# Editing a minibinder against a Gordonia WXG100 protein

The starting design was a 71-residue minibinder whose two helices lay along the helices of a WXG100 family type VII secretion target from Gordonia. All structures were computer models, and every effect on binding was predicted from them rather than measured.

Target: MTRIHRIDLDQFDRVVRLMASFEEALEDAEIELAKITTDLPKSWEGTTADAFFDESADWTAAAKESRDELKRLRAVGEMIITNYHRAFRANAQMLNGL

Starting design: KSKKILKKFIKRIKEEFEDILEEAEELEEEIEEDDDDGDLDDWLEEVKKELKENAIKNIEFLFALLKFADQ

Folding the sequences together gives this model.
Amino acid sequence: MTRIHRIDLDQFDRVVRLMASFEEALEDAEIELAKITTDLPKSWEGTTADAFFDESADWTAAAKESRDELKRLRAVGEMIITNYHRAFRANAQMLNGL
Amino acid sequence: KSKKILKKFIKRIKEEFEDILEEAEELEEEIEEDDDDGDLDDWLEEVKKELKENAIKNIEFLFALLKFADQ
């Protein structure tokens, strides 16, 4: 088991997998909401219907933004771990000598 | 018909996100907090913030949907 300071690689992997699970749940919910919106009666009109469609659109935009942010954070996390590995190898090389 | 479909959606989404949030809380308790190196701690804090903010928005959305389903 390899440790990197405050979080080990197993814990990091679990965090990344949790983020991916959240992204998938958001995508599944977006797809299902789109189906519900399409299947609603075309005659449904009025203030309540407008509020529902507005709320659904707002949530859908927020969900897409959250999925994009989670993808960015996963990429950043992998870069940080890679930088730790590079620093660790550089220190090991200095200790082993040239 | 519309109420039934909407309530089924609400139930499914509520259960799915509750399971994910429970796992997030367990992981947060397992990770030790040392306060010296910032990059991983800062990253973890951004991840926690994003997940919590999104979970709150999802819960608020589910409550809004329930209001429409009861009308």

The binder's first helix ran along the target from about Gln11 to Ile36. Its second mainly followed the stretch from target Thr48 to Ile81. The interface was largely nonpolar, with scattered salt bridges and hydrogen bonds. Each mutant was compared with its parent, the best design up to that point.

## Lys1 to Met and Leu62 to Phe

The predicted affinity conferred by Lys1 to Met and Leu62 to Phe exceeded that of the starting design. Neither original residue had steady target contact, whereas Met1 rested against target Asp39 and the larger Phe62 reached target Ala29 and Trp59. Either edit could have supplied the gain, and both were carried forward.

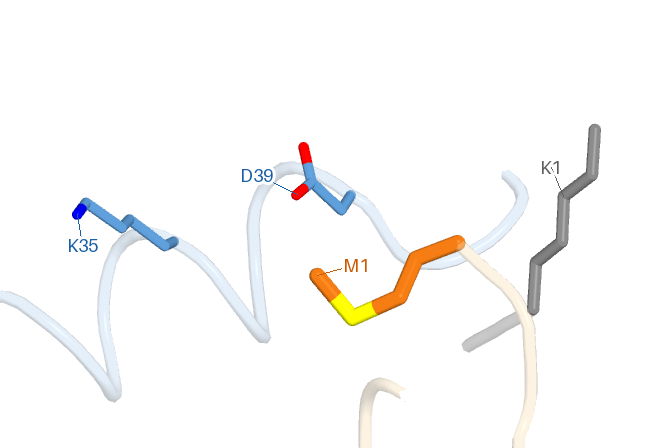
Lys1 to Met near target Lys35 and Asp39, with the old side chain gray, the new one orange and target residues blue. Dashes in these pictures mark polar contacts in a single prediction; a bond that most other predictions lack is treated as absent in the text.

## Glu23 to Phe and Leu40 to Glu

Once Glu23 to Phe and Leu40 to Glu were in the sequence, computed affinity was lower, and the parent was kept. Binder position 23 still met target Leu18, and position 40 still met target Phe12 and Ile80. A carboxylate beside those last two nonpolar residues was a plausible cost, although the edits were not separated.

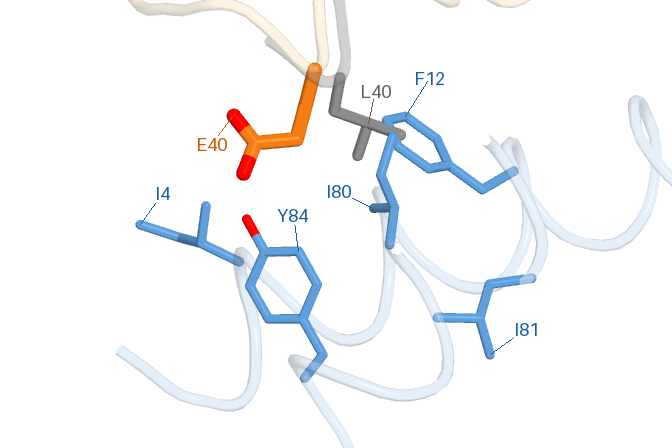
Leu40 to Glu among target Phe12, Ile80 and Ile81.

## Phe62 to Tyr

Incorporating Phe62 to Tyr reduced predicted affinity, so Phe62 stayed. The ring lost its steady contacts with target Ala29 and Trp59, suggesting that the added hydroxyl fitted poorly in this nonpolar spot.

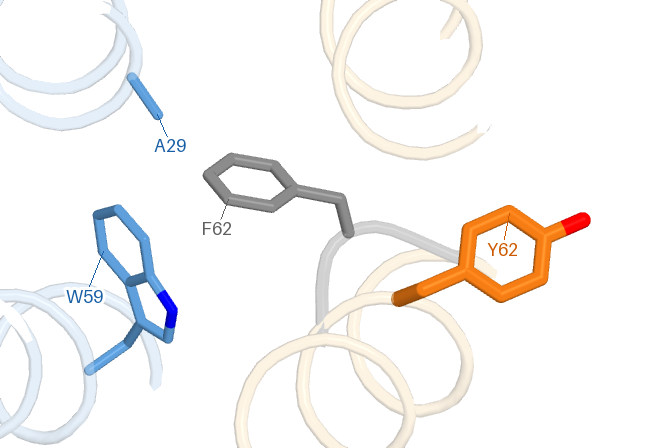
Phe62 to Tyr with target Ala29 and Trp59.

## Val47 to Ser

With Val47 to Ser, modelled binding came out far stronger than for the parent, and the edit was retained. Val47 had pressed against target Met19, while Ser47 only grazed target Val15, Met19 and Leu73. Binder Ile20, Leu44 and Lys48 gained contacts with target Leu18, Phe12 and Val15, respectively. The smaller side chain may have let the helices settle closer, though its own contacts did not explain so large a gain.

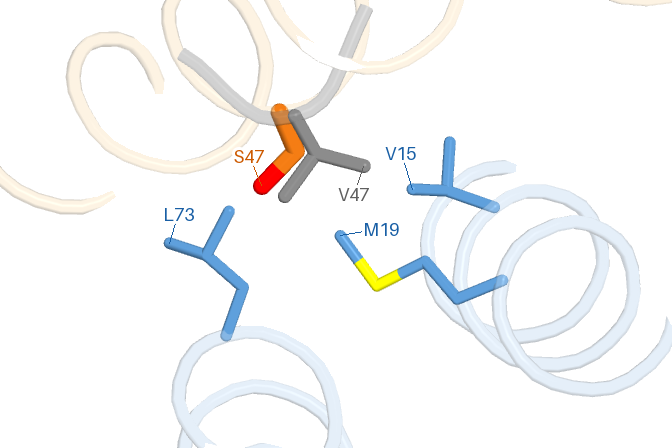
Val47 to Ser with target Val15, Met19 and Leu73.

## Leu40 to Met and Asn54 to Leu

Carrying Leu40 to Met and Asn54 to Leu, the binder was predicted to bind about as before, and neither edit was kept. Met40 preserved contacts with target Phe12 and Ile80 but lost target Ile7. Leu54 remained against target Phe22 and added target Leu70. A loss and a gain may have cancelled, or both may have mattered little.

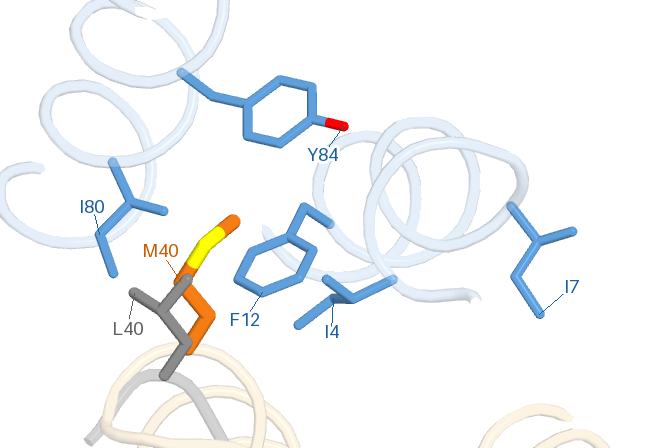
Leu40 to Met with target Ile7, Phe12 and Ile80.

## Asn58 to Ser

The computed affinity conferred by Asn58 to Ser trailed that of the parent, which was retained. Both side chains hydrogen-bonded to target Trp59, so the local contact did not explain the decline. Farther away, contacts were both gained and lost.

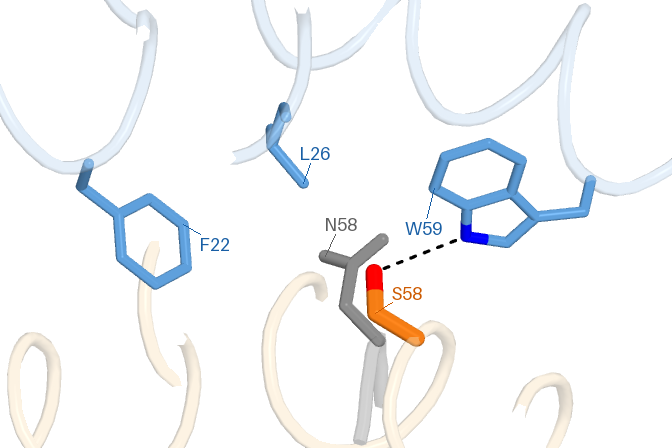
Asn58 to Ser with target Phe22, Leu26 and Trp59.

## Ile31 to Ala

Once Ile31 to Ala was in place, expected affinity was essentially unchanged, and the edit was not adopted. Either residue in this binder loop merely brushed target Gln11, so trimming the side chain probably removed little of value.

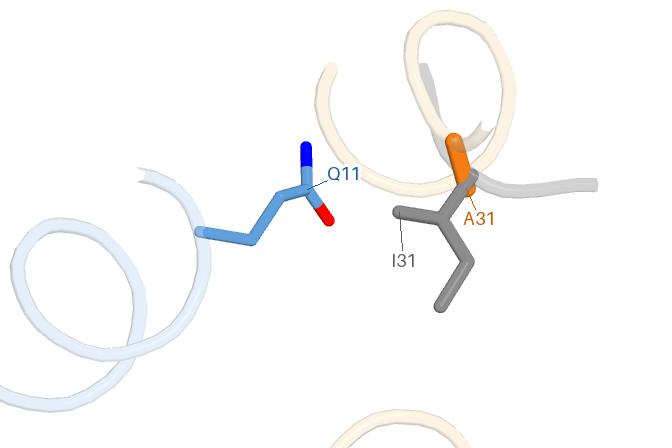
Ile31 to Ala beside target Gln11.

## Leu65 to Asp

Incorporating Leu65 to Asp sharply reduced predicted affinity, and the mutant was dropped. Leu65 had lain against target Phe52, but the mutant could not be placed reliably on the target. A short, charged side chain that prefers water was probably a poor partner for that aromatic ring.

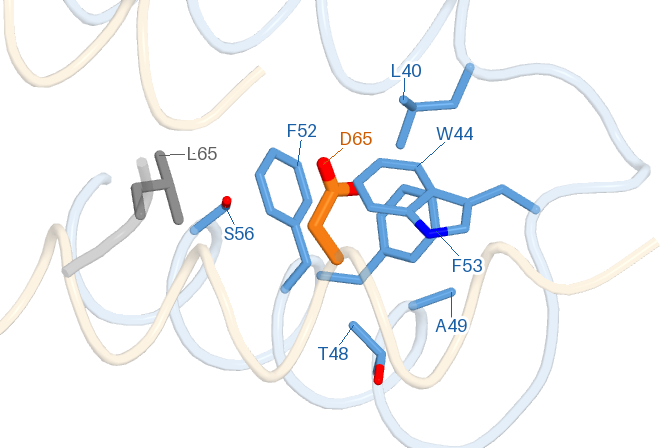
Leu65 to Asp with target Trp44, Phe52 and Ser56.

## Leu51 to Lys

With Leu51 to Lys, computed binding came out far weaker, so the parent stood. Leu51 had nestled among target Leu18, Met19 and Phe22. The mutant gave no dependable model of the complex, consistent with the cost of burying a charge in that hydrophobic patch.

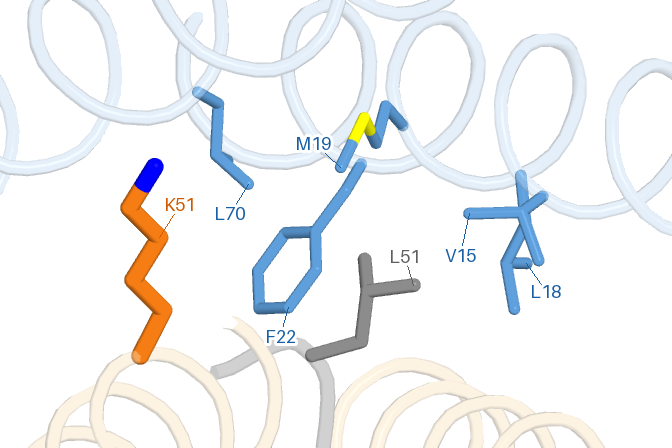
Leu51 to Lys with target Leu18, Met19 and Phe22.

## Leu44 to Met

Bearing Leu44 to Met, the binder was predicted to bind far less readily, and the edit was discarded. Leu44 had contacted target Gln11, Phe12 and Val15, whereas the mutant's position on the target was uncertain. Methionine is also nonpolar but is longer and unbranched, which pointed to a requirement for shape.

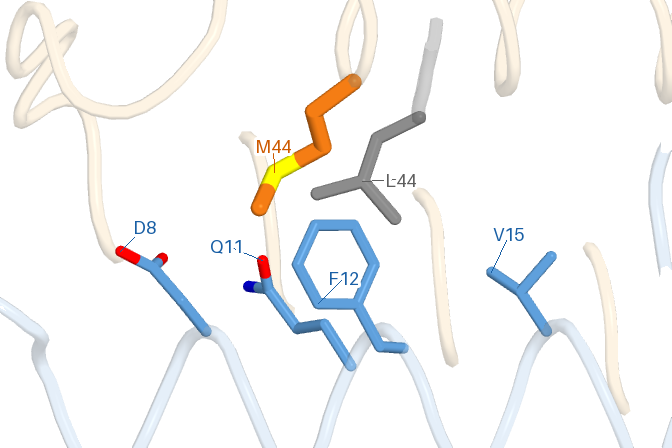
Leu44 to Met with target Asp8, Gln11, Phe12 and Val15.

## Trp43 to Phe and Phe61 to Asp

The predicted affinity conferred by Trp43 to Phe and Phe61 to Asp fell far short of the parent's, and both were dropped. Trp43 had filled a broad site including target Phe12, Met19 and Val76, and had hydrogen-bonded to the backbone of target Leu73. Phe61 had covered target Leu33, Glu55 and Trp59.

No trustworthy bound arrangement emerged. Phe43 lacked the indole's hydrogen-bond donor, and Asp61 exchanged a ring for a charge, so either could have been responsible.

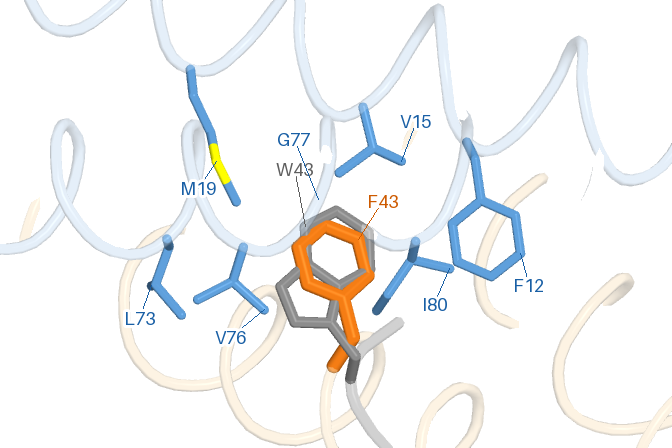
Trp43 to Phe with target Phe12, Met19, Leu73 and Val76.

## Phe9 to Trp and Ala69 to Asp

Once Phe9 to Trp and Ala69 to Asp were introduced, modelled affinity was much lower, and neither was kept. Phe9 had leaned on target Ile36, and Ala69 had skimmed target Trp44. Without a reliable structure for the mutant, crowding by the larger ring and an unwelcome charge both remained possible causes.

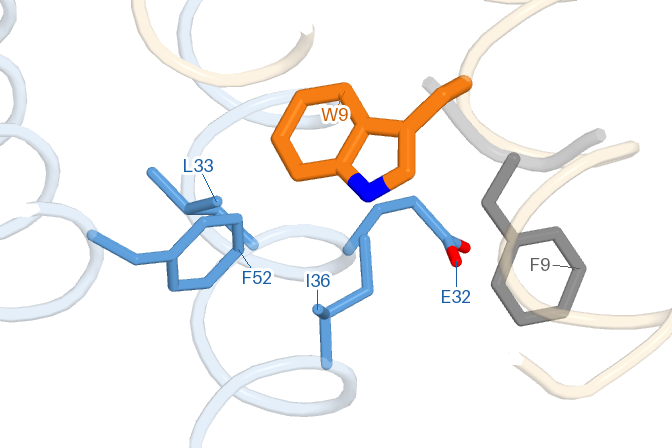
Phe9 to Trp with target Glu32, Leu33, Ile36 and Phe52.

## Glu50 to Gln and Leu51 to Asn

Incorporating Glu50 to Gln and Leu51 to Asn greatly reduced computed affinity, leaving the parent in place. Gln50 removed a like-charge pairing with target Glu69 but hardly reached target Leu73. Asn51 gave up leucine's close fit with target Leu18, Met19 and Phe22, and the binder shifted. Together with the lysine mutant, this suggested that position 51 needed a nonpolar residue, although Gln50 may have contributed.

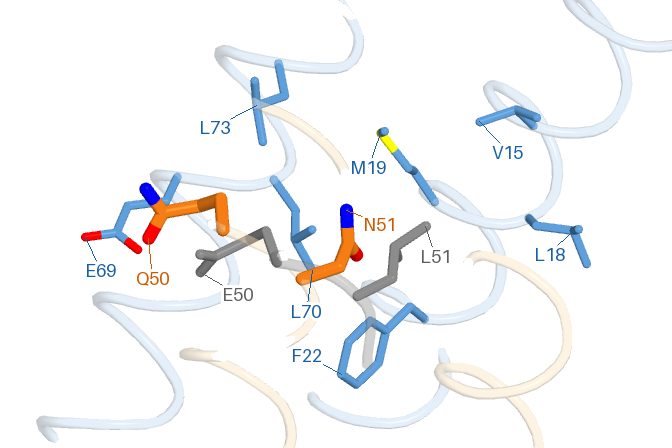
Glu50 to Gln and Leu51 to Asn with target Leu18, Met19, Phe22, Glu69 and Leu73.

## Glu16 to Asn and Ile20 to Leu

With Glu16 to Asn and Ile20 to Leu, predicted binding came out far weaker, and the pair was set aside. Glu16 had touched target Ala25 near the like-charged target Asp28, while Ile20 had sat against target Leu18 and Phe22. The mutant's placement was unresolved. Disturbed packing at either position may have outweighed any relief of repulsion.

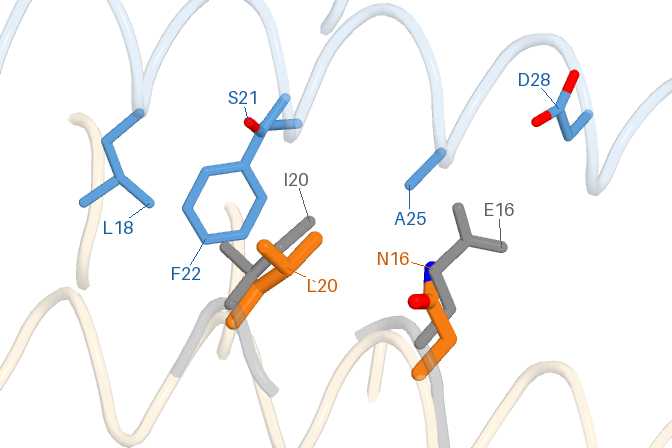
Glu16 to Asn and Ile20 to Leu with target Leu18, Phe22, Ala25 and Asp28.

## Leu44 to Ile

Carrying Leu44 to Ile, the binder was expected to bind much less readily, so Leu44 remained. As with methionine, no convincing complex was obtained. Isoleucine matches leucine in size but branches nearer the backbone, reinforcing the inference that the site at target Gln11, Phe12 and Val15 selected for shape.

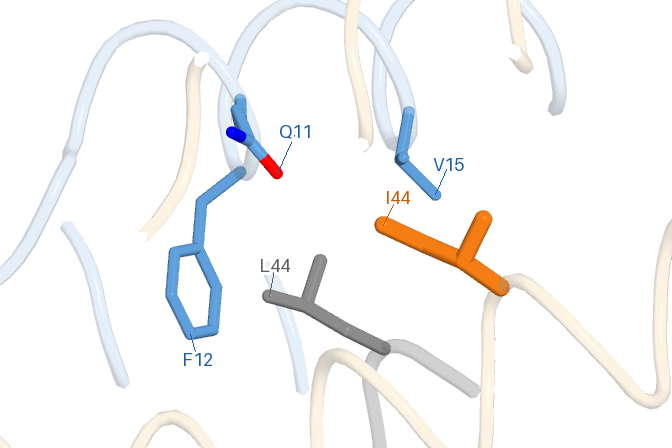
Leu44 to Ile with target Gln11, Phe12 and Val15.

## Glu23 to Asp and Ala55 to Leu

The modelled affinity conferred by Glu23 to Asp and Ala55 to Leu trailed the parent's, and neither advanced. Binder positions 23 and 55 kept their respective partners, target Leu18 and Phe22. Changes elsewhere were mixed, and the contacts offered no clear cause.

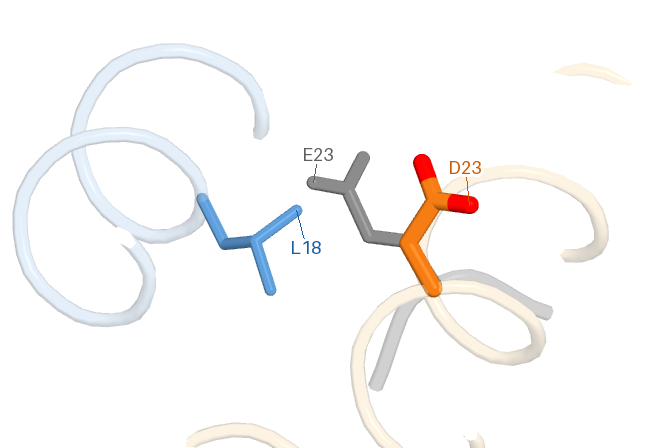
Glu23 to Asp beside target Leu18.

## Asn54 to Ile

Once Asn54 to Ile was in the sequence, predicted affinity was higher, and this mutant became the parent. Asn54 had contacted target Phe22, and Ile54 also reached target Ser66, Glu69 and Leu70. A nonpolar side chain bridging the target's helices plausibly explained the gain. Leucine had brought no net benefit here, but it had reached less of this surface and had been paired with Met40.

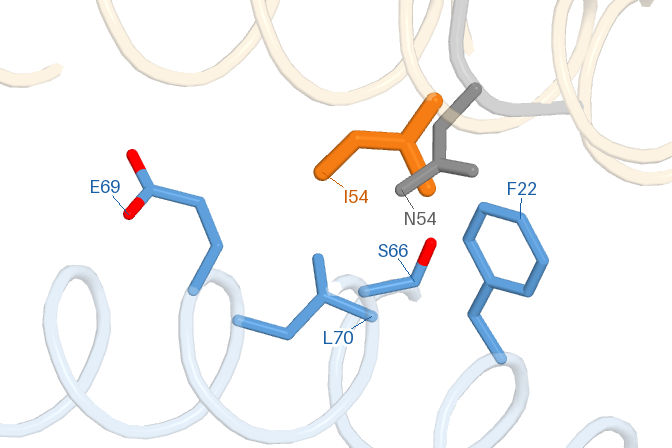
Asn54 to Ile with target Phe22, Ser66, Glu69 and Leu70.

## Glu23 to Arg

Incorporating Glu23 to Arg did not appreciably alter computed affinity, and the parent was kept. Both side chains lay against target Leu18, suggesting that this contact depended on their carbon stems more than their charge.

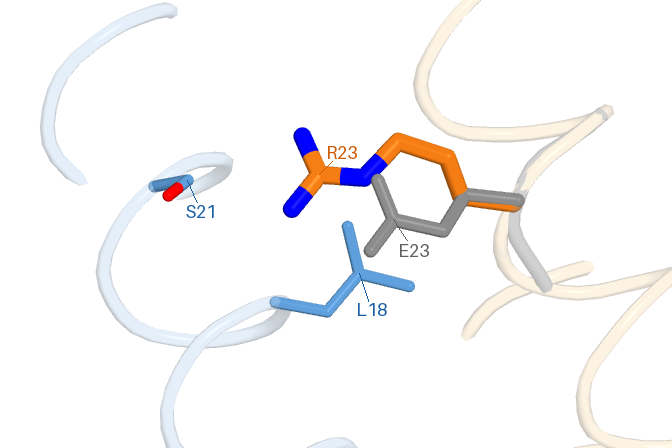
Glu23 to Arg with target Leu18 and Ser21.

## The resulting design and the target's preferences

The best design combined Lys1 to Met, Val47 to Ser, Asn54 to Ile and Leu62 to Phe. Its interface was modelled with confidence, and its predicted binding was far stronger than that of the starting design.

Final design: MSKKILKKFIKRIKEEFEDILEEAEELEEEIEEDDDDGDLDDWLEESKKELKEIAIKNIEFFFALLKFADQ

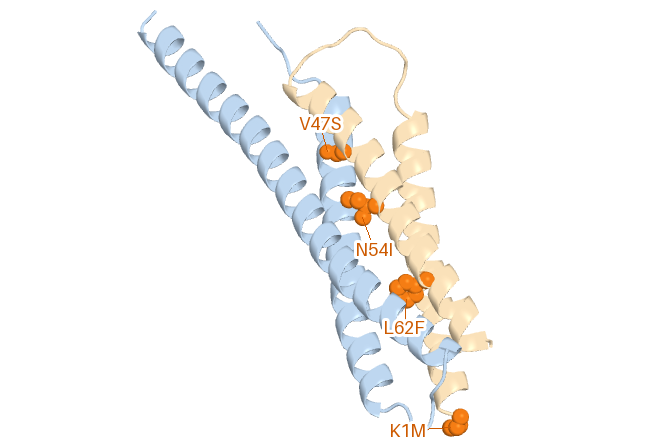
The final complex, with the target pale blue, the binder pale orange and side chains that differ from the start as orange spheres.

The predictions favored a hydrophobic stripe along the binder's second helix. It included leucine specifically at 44, against target Gln11 and Val15, Leu51 against target Leu18 and Met19, Ile54 between target Phe22 and Leu70, and Leu65 against target Phe52. Within that stripe they preferred a small serine over valine at 47. Beside target Trp59, they favored asparagine over serine at 58 and phenylalanine over tyrosine at 62. Binder Phe9, Ile20, Trp43 and Phe61 also appeared worth preserving, although each was changed only alongside another edit.

Binder position 23 tolerated a charge reversal, and position 31 a shorter side chain. The predictions argued against charges on the nonpolar patches, especially at binder positions 51 and 65, and against treating similar hydrophobic residues as interchangeable at 44.